The binder, an antibody Fv, covered a patch of short strands, loops and a little helix on a cupin from Halobacteria. Small nonpolar side chains lay there among acidic and basic ones.

Target sequence: MRSSTATPASGGRSSPRPEGNEEAVYVLAGSGRLRTPAGELPLEPGDYAALPAGREGAHRVVNDGDDSLRYLVVSTMVTPDVTVYPDSDAVGVFTGAAPGGEGDRPVHGYFPRSAAVDYWTEVATGAEGESEGEGD

Starting design: VH: QVQLQQPGSELVRPGASVKLSCKASGYTLADMALHWVKQRPGQGLEWIGNITEDFDFLNYNEKFKRKATLTVDTSSNTAYMELSSLTSEDSAVYFCTVRLPDYWGQGTSVTVSS VL: DVVMTQTPLSLPVSLGDQASISCRSSQSASVFVFLHLFHWYLQKPGQSPKLLIYKKSNSASGVPDRFSGSGSGTDFTLKISRVEAEDLGVYFCSQNLRSTTTFGGGTKLEIK

Predicted starting complex, target first:
């Protein structure tokens, strides 16, 4: 298991949601709210929130006050991973090095979710049901 | 302030279905974790499940998976719970509640009678 | 599933007494999952539950300071330092763990 440190942040922006990696948030200073699928958690310095991988770990850190809210983000670094970016409605794909990690990423990119295509009409273009005897 | 409006009562027959509503005002329902809670007369509270539209999240207590269906209509800021195959065990007050949760509707009393 | 065991089921008191209500969770949070959505509610007859204490020990708005919550791990306690008539009713604990909410069975606080 690896950890990473996020820089201090302010404002109420959606956090990326890794599908394969767990995250934890630890509040250093300021106050705010952590919005999750199960409820809203008031955040104070010293608070700790464990965020499982996938949909249950979806969250948004909200700072609706005047002061900066500073917090650490720690994550596991499992690959391959897919990260959901809720504000831009996009996904990131990472192989080799996990999000926030170092090293080569043989498959890596960011895609709007609207770019999704149908497997049978756009990807699998071969004739369905043809026999094995088609030579060439 | 957040207010949750629920109908006061529903009278239904065994085997039928009923769709309970929870209309929110003061907040956008899609942004909140909305929970449904059952309470039979003189009994404790049972969590049924929650729906949080903004996170595309839907989770049920295993006991209620085949009983309840949760939905949200964001255009009318109204949550719904449909209860199916009603029996006398389903006669109860059903609350909707949001956030911590800390805002509660007044509850809908469902009576299943033959 | 998580089971919340709440004791006692009934707590007869005299006005002015101290009262103590316990909840025990069947599951403890790991270092990467912790019990930060543990709450106490009071329900009076014919009413919806009302939040008293959130996150184990924080008083909800408008809740008198005679109510206090504490706990760690799997064990949680609600104390009322001097019971008043308005405090009578049924108390429930709740916990959200892994996106599943569980309520305790309730404690009826009533006059002897």
């Amino acid at each position: 298991m690896r950890s990473s440190t996020a820089t201090p942040a302010s404002g109420g922006r959606s956090s990326p949601r890794p599908e394969g990696n767990e995250e934890a948030v630890y509040v250093l200073a300021g106050s705010g709210r952590l919005r999750t699928p199960a409820g809203e958690l008031p955040l104070e310095p010293g608070d700790y929130a464990a965020l499982p991988a996938g949909r249950e770990g979806a969250h948004r850190v909200v700072n609706d006050g005047d002061d900066s809210l500073r917090y650490l983000v720690v994550s596991t670094m499992v690959t391959p991973d897919v990260t959901v970016y809720p504000d831009s409605d996009a996904v990131g794909v990472f192989t080799g090095a996990a999000p926030g990690g170092e090293g080569d990423r043989p498959v890596h990119g960011y895609f709007p979710r609207s770019a999704a295509v149908d497997y049978w009409t756009e990807v699998a273009t071969g004739a369905e049901g043809e026999s094995e005897g088609e030579g060439d | 302030q957040v207010q949750l409006q629920q109908p006061g009562s529903e009278l239904v027959r065994p085997g039928a279905s009923v769709k309970l509503s929870c209309k929110a005002s003061g907040y956008t329902l899609a942004d909140m974790a909305l929970h449904w809670v059952k309470q039979r007369p003189g009994q404790g509270l049972e969590w049924i499940g929650n729906i949080t539209e903004d996170f595309d999240f839907l989770n049920y207590n295993e006991k209620f998976k085949r009983k309840a269906t949760l939905t949200v209509d964001t255009s009318s800021n109204t949550a719904y719970m449909e209860l199916s195959s009603l029996t006398s065990e389903d006669s109860a007050v059903y609350f909707c509640t949001v956030r911590l949760p800390d805002y509660w509707g007044q509850g809908t009393s469902v009576t299943v009678s033959s | 599933d998580v089971v919340m065991t709440q004791t006692p089921l009934s707590l007869p008191v005299s006005l002015g007494d101290q009262a103590s209500i316990s909840c025990r969770s069947s599951q403890s949070a790991s270092v990467f999952v912790f019990l930060h959505l543990f709450h106490w509610y009071l329900q009076k007859p014919g009413q919806s539950p009302k939040l008293l204490i959130y996150k184990k020990s924080n008083s909800a708005s408008g809740v008198p300071d005679r109510f206090s919550g504490s706990g760690s791990g799997t064990d949680f306690t609600l104390k009322i330092s001097r019971v008043e008539a308005e405090d009578l009713g049924v108390y429930f604990c709740s916990q959200n763990l892994r996106s599943t909410t569980t309520f305790g069975g309730g404690t009826k606080l009533e006059i002897k």

All structures and binding effects here were predicted by computation, and none is an experimental result. Numbering is sequential along each chain, and binder residues are marked VH or VL.

## Trial 1

The replacements were VH Arg99 to Thr, VL Val33 to Pro and VL Lys55 to Arg. VH Arg99 shared a backbone hydrogen bond with target Glu40, and VL Val33 grazed Ala50. VL Lys55 bonded to the target's Pro42 backbone and formed a salt bridge with Asp47.

The set was predicted to be harmful. VL Arg55 kept the salt bridge, but both hydrogen bonds disappeared, a plausible cause.

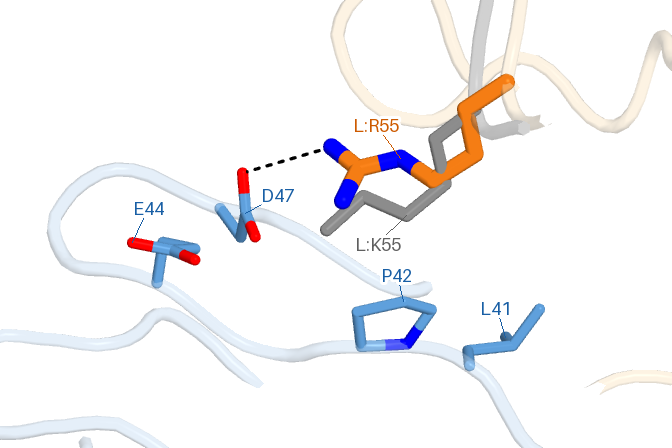
VL Lys55 to Arg near target Pro42 and Asp47, with the old side chain gray, the new one orange and target residues blue. Only one of the repeated predictions is pictured each time, with dashes for its possible hydrogen bonds; some don't hold up in repeat predictions, and the text doesn't count them.

## Trial 2

VH Arg99, beside target Glu40, went to Glu. VL Val31 to Leu and VL Ser99 to Lys changed residues that only brushed the target, at Tyr48 and at Ala38 and Glu56 respectively.

Together they were predicted to destabilize the complex severely. No reliable pose emerged, though repulsion between VH Glu99 and target Glu40 was a reasonable suspect.

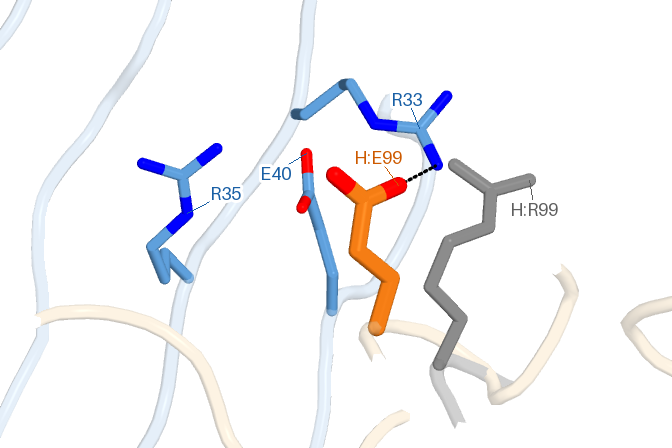
VH Arg99 to Glu with target Arg33, Arg35 and Glu40.

## Trial 3

This trial combined VH Asn50 to Ser, VL Asn96 to Glu and VL Ser99 to Asn. VH Asn50 bonded to the backbone of target Pro37. Both VL residues lightly touched target Ala38, and VL Ser99 also grazed Glu56.

The predicted effect was harmful. VL Asn99 gained a bond to the target's Glu56 backbone, but the shorter VH Ser50 lost the one to Pro37. An acid beside nonpolar target Ala38 may also have been costly.

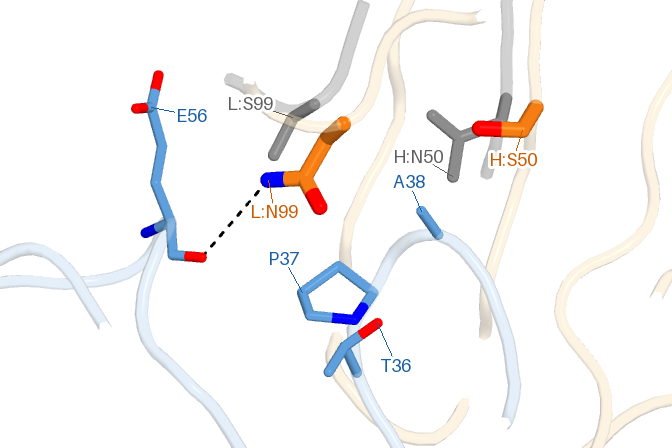
VL Ser99 to Asn and VH Asn50 to Ser near target Pro37, Ala38 and Glu56.

## Trial 4

Next came VH Asp31 to Ile, VH Phe57 to Leu and VL Phe34 to Leu. VH Phe57 rested against target Pro37, Arg55 and Glu56. VH Asp31 skimmed target Arg35, and VL Phe34 skimmed Tyr48 and Ala50.

These were predicted to be very harmful, and the binder could not be placed with confidence. Leucine may have been a poor substitute for the broad faces of the two rings.

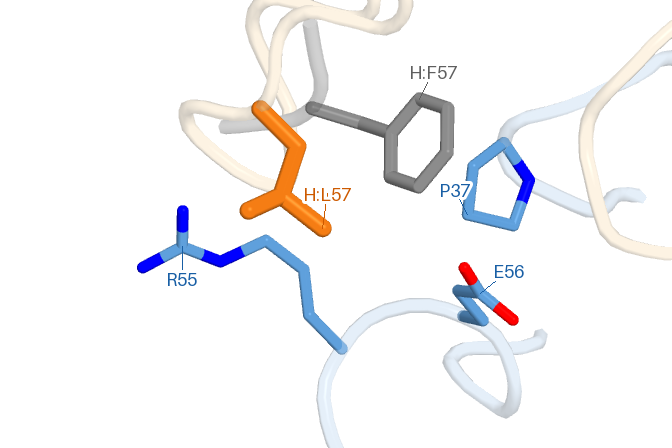
VH Phe57 to Leu, laid onto the earlier pose, with target Pro37, Arg55 and Glu56.

## Trial 5

VH His35 went to Met, VH Thr52 to Gln and VH Phe57 to Asn. The first two bonded to the target backbone at Ala38 and Pro37 respectively, and the ring lay against Pro37, Arg55 and Glu56.

Strong destabilization was predicted. The pose was uncertain, but disturbing three contacts around one small loop probably undermined its grip.

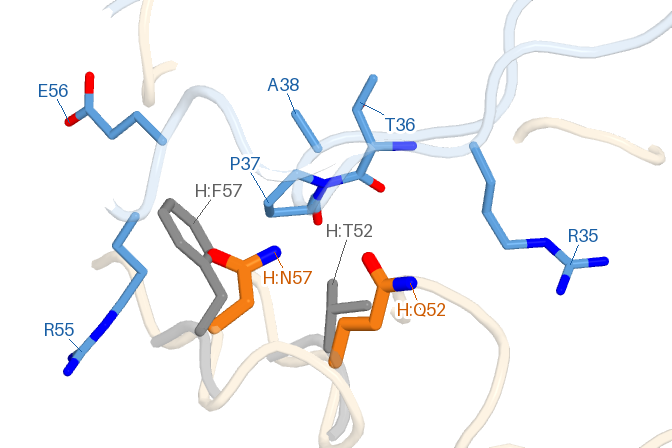
VH Phe57 to Asn and VH Thr52 to Gln, laid onto the earlier pose, near target Pro37 and Ala38.

## Trial 6

The replacements were VH Arg99 to His, VH Leu100 to Lys and VL Arg98 to His. Beyond the backbone bond from VH Arg99 to target Glu40, contact was slight: VH Leu100 with Glu40 and Pro42, and VL Arg98 with Glu56.

The combination was predicted to destabilize the complex. Yet VH His99 kept the bond and added another to target Ala38, while VH Lys100 paired with Glu40. The contacts did not explain the result.

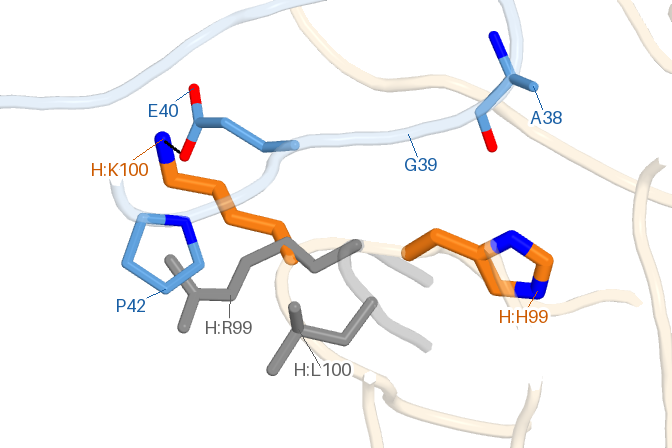
VH Arg99 to His and VH Leu100 to Lys near target Ala38, Glu40 and Pro42.

## Trial 7

VH Phe55 to Leu was paired with VL Val31 to Ile. The ring nestled among target Arg35, Thr36, Pro37, Ala58 and His59, while the valine grazed Tyr48.

The pair was predicted to be harmful. VH Leu55 reached the same residues, but neighboring VH Asp56 lost its backbone bond to target Arg55. Perhaps phenylalanine's shape seated this loop better.

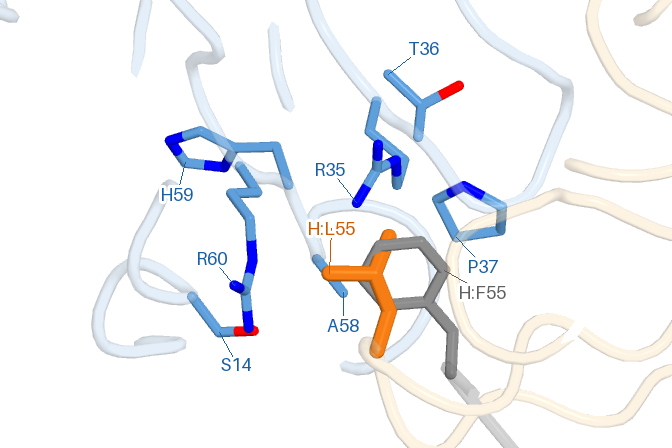
VH Phe55 to Leu near target Arg35, Pro37 and His59.

## Trial 8

VL Phe32 went to Asn and VL Leu37 to Ile. The ring had only faint contact with target Tyr48, Ala50 and Leu51, and the leucine leaned on Leu41.

This was predicted to stabilize the complex, and it became the best design so far. VL Ile37 touched both target Ala38 and Leu41, while VL Asn32 made no lasting contact. Either a better nonpolar fit or removal of an underused ring could have helped.

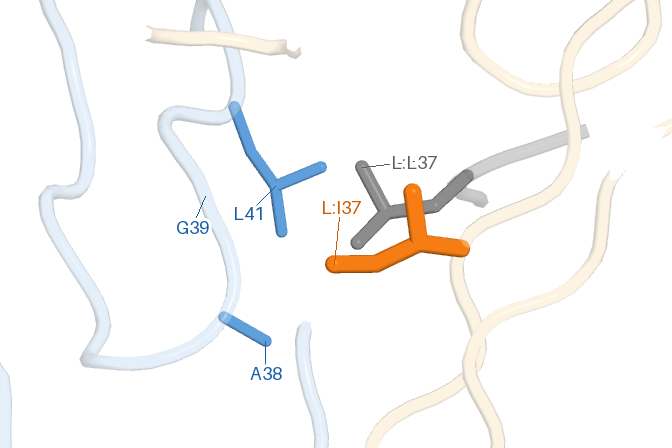
VL Leu37 to Ile with target Ala38, Gly39 and Leu41.

## Trial 9

The replacements were VH Asp31 to Asn, VL Asn58 to Lys and VL Asn96 to Ile. VH Asp31 now had a backbone hydrogen bond with target Arg35. The two asparagines just reached target Glu44 and Ala38 respectively.

The trio was predicted to be helpful, and all three were carried forward in the best design so far. VH Asn31 kept its bond, VL Lys58 formed a salt bridge with target Glu44, and VL Ile96 settled against Ala38. Matching charge to charge and nonpolar to nonpolar likely outweighed two lost contacts, VH Asp56 with target Arg55 and VL Ile37 with Leu41.

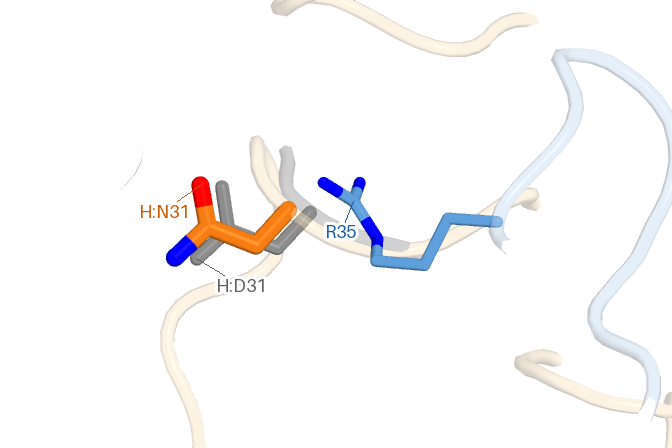
VH Asp31 to Asn beside target Arg35.

## Trial 10

VL Arg98, by now in a salt bridge with target Glu56, went to Leu. VL Ser99, brushing target Ala38 and Glu56, went to Val.

The change was predicted to be harmless but brought no clear gain, so it was not kept. VL Leu98 met target Pro52, and VL Val99 met Pro37 and Glu56. This packing may have offset the loss of the salt bridge and of contacts nearby.

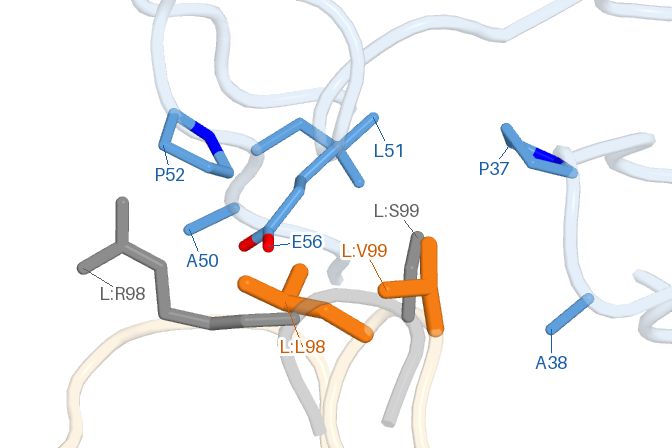
VL Arg98 to Leu and VL Ser99 to Val near target Pro37, Pro52 and Glu56.

## Trial 11

VH Phe55 to Tyr came with VH Leu100 to Asp. The ring's contacts now extended to target Arg60, and the leucine lay against Glu40 and Pro42.

The prediction was of a heavily destabilized complex. VH Tyr55 bonded to the target's Arg35 backbone but left His59 and Arg60. VH Asp100 put an acid against target Glu40, and VH Arg99 lost its salt bridge there. Poorer ring fit and repulsion may both have contributed.

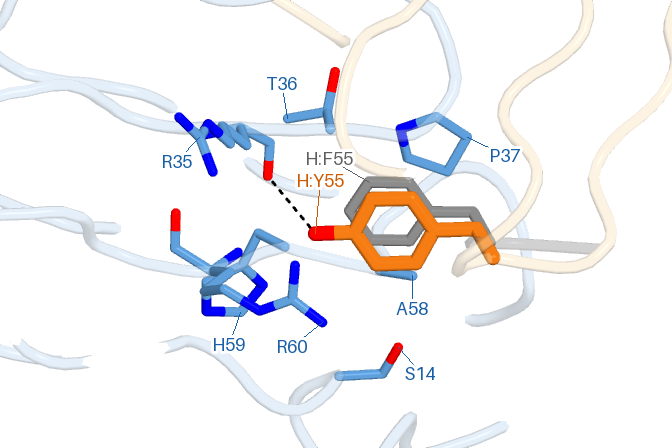
VH Phe55 to Tyr near target Arg35, His59 and Arg60.

## Trial 12

The replacements were VH Leu58 to Glu, VH Arg99 to Asn and VL Leu35 to Val. VH Leu58 grazed target Arg55, and VH Arg99 held Glu40 by backbone bond and salt bridge. VL Leu35 touched target Ala49 and Leu51 and shared a backbone bond with Ala50.

They were predicted to be harmful. VH Asn99 kept only faint contact, and the other two had no steady contact. Releasing two separate anchors was the likely cost.

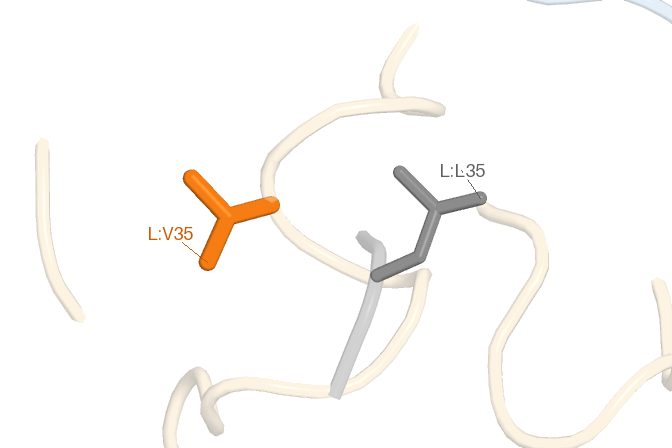
VL Leu35 to Val, with the old binder laid onto the new pose and no target residue close enough to draw.

## Trial 13

VL Val33, skimming target Tyr48 and Ala50, went to Phe. VL Lys55 went to Ser, having lain along target Leu41 and Pro42, bonded to the Pro42 backbone and paired with both Glu44 and Asp47.

Destabilization was predicted. VL Phe33 gained packing against target Ala50, but VL Ser55 kept only a contact with Pro42. Short, neutral serine presumably could not satisfy the acids.

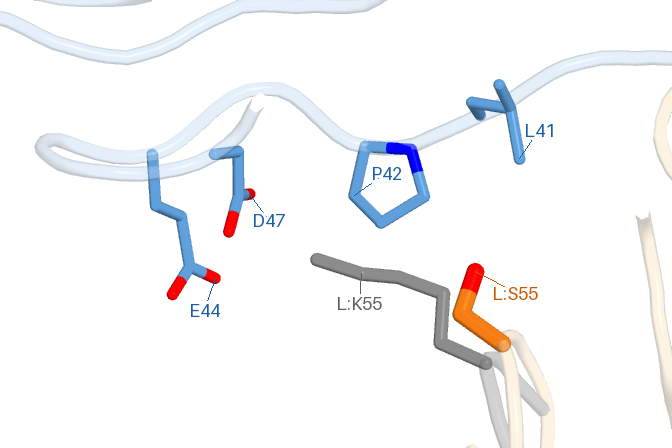
VL Lys55 to Ser with target Leu41, Pro42, Glu44 and Asp47.

## Trial 14

VH His35 went to Phe, VH Thr52 to Ile and VL Phe34 to Lys. The VH residues bonded to the target backbone at Ala38 and Pro37, and VL Phe34 now covered Glu22, Ala50, Leu51 and Pro52.

The set was predicted to be very harmful. Neither new VH side chain could form a hydrogen bond, and VL Lys34 retained only target Pro52. Both kinds of loss probably mattered.

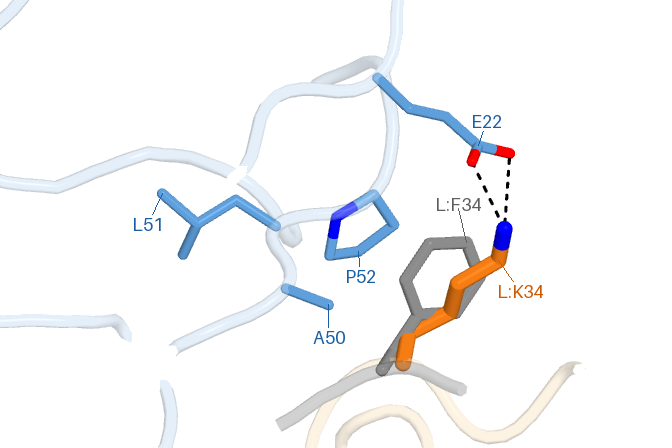
VL Phe34 to Lys with target Glu22, Ala50, Leu51 and Pro52.

## Trial 15

This trial joined VH Leu100 to Asn, VL Phe34 to Met and VL Lys55 to Asp. The old residues had respectively covered target Glu40 and Pro42, spanned the Ala50 to Pro52 patch, and paired with Glu44 and Asp47.

Severe destabilization was predicted. VH Asn100 bonded to the target's Glu40 backbone, but VH Arg99 lost its hold there, and VL Met34 merely brushed Ala50. VL Asp55 lost both salt bridges and was probably repelled by the acids.

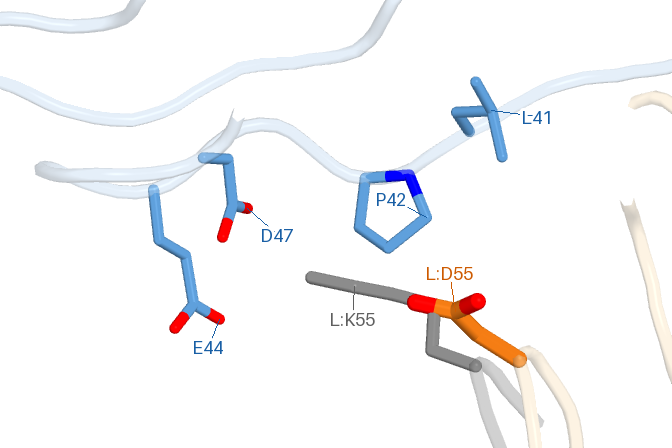
VL Lys55 to Asp near target Glu44 and Asp47.

## The overall best design

The design from trial 9 was the best, predicted to be far more stable in complex than the start, with moderate confidence in its interface. It carried VH Asp31 to Asn, VL Phe32 to Asn, VL Leu37 to Ile, VL Asn58 to Lys and VL Asn96 to Ile.

Final design: VH: QVQLQQPGSELVRPGASVKLSCKASGYTLANMALHWVKQRPGQGLEWIGNITEDFDFLNYNEKFKRKATLTVDTSSNTAYMELSSLTSEDSAVYFCTVRLPDYWGQGTSVTVSS VL: DVVMTQTPLSLPVSLGDQASISCRSSQSASVNVFLHIFHWYLQKPGQSPKLLIYKKSKSASGVPDRFSGSGSGTDFTLKISRVEAEDLGVYFCSQILRSTTTFGGGTKLEIK

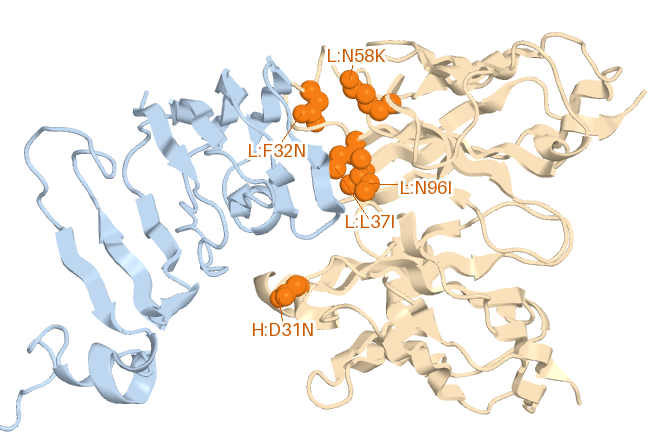
The final complex, with the target pale blue, the binder pale orange and side chains that differ from the start as orange spheres.

## What the predictions favored

No replacement was tested alone, so these preferences are inferences. At the target's Pro37 and Ala38 loop, the predictions favored hydrogen bond donors at VH His35, Asn50 and Thr52, phenylalanines at VH 55 and 57, and nonpolar VL Ile96. The target's Ala49 to Pro52 stretch suited VL Phe34 and Leu35.

The target's acids favored positive partners: VH Arg99, flanked by Leu100, for Glu40, VL Lys55 for Glu44 and Asp47, and VL Lys58 for Glu44. VL 98 and 99 tolerated a nonpolar pair. The changes to avoid were acids facing those acids, loss of bonds to the target backbone, and substitutes for the three interface phenylalanines, even similar ones.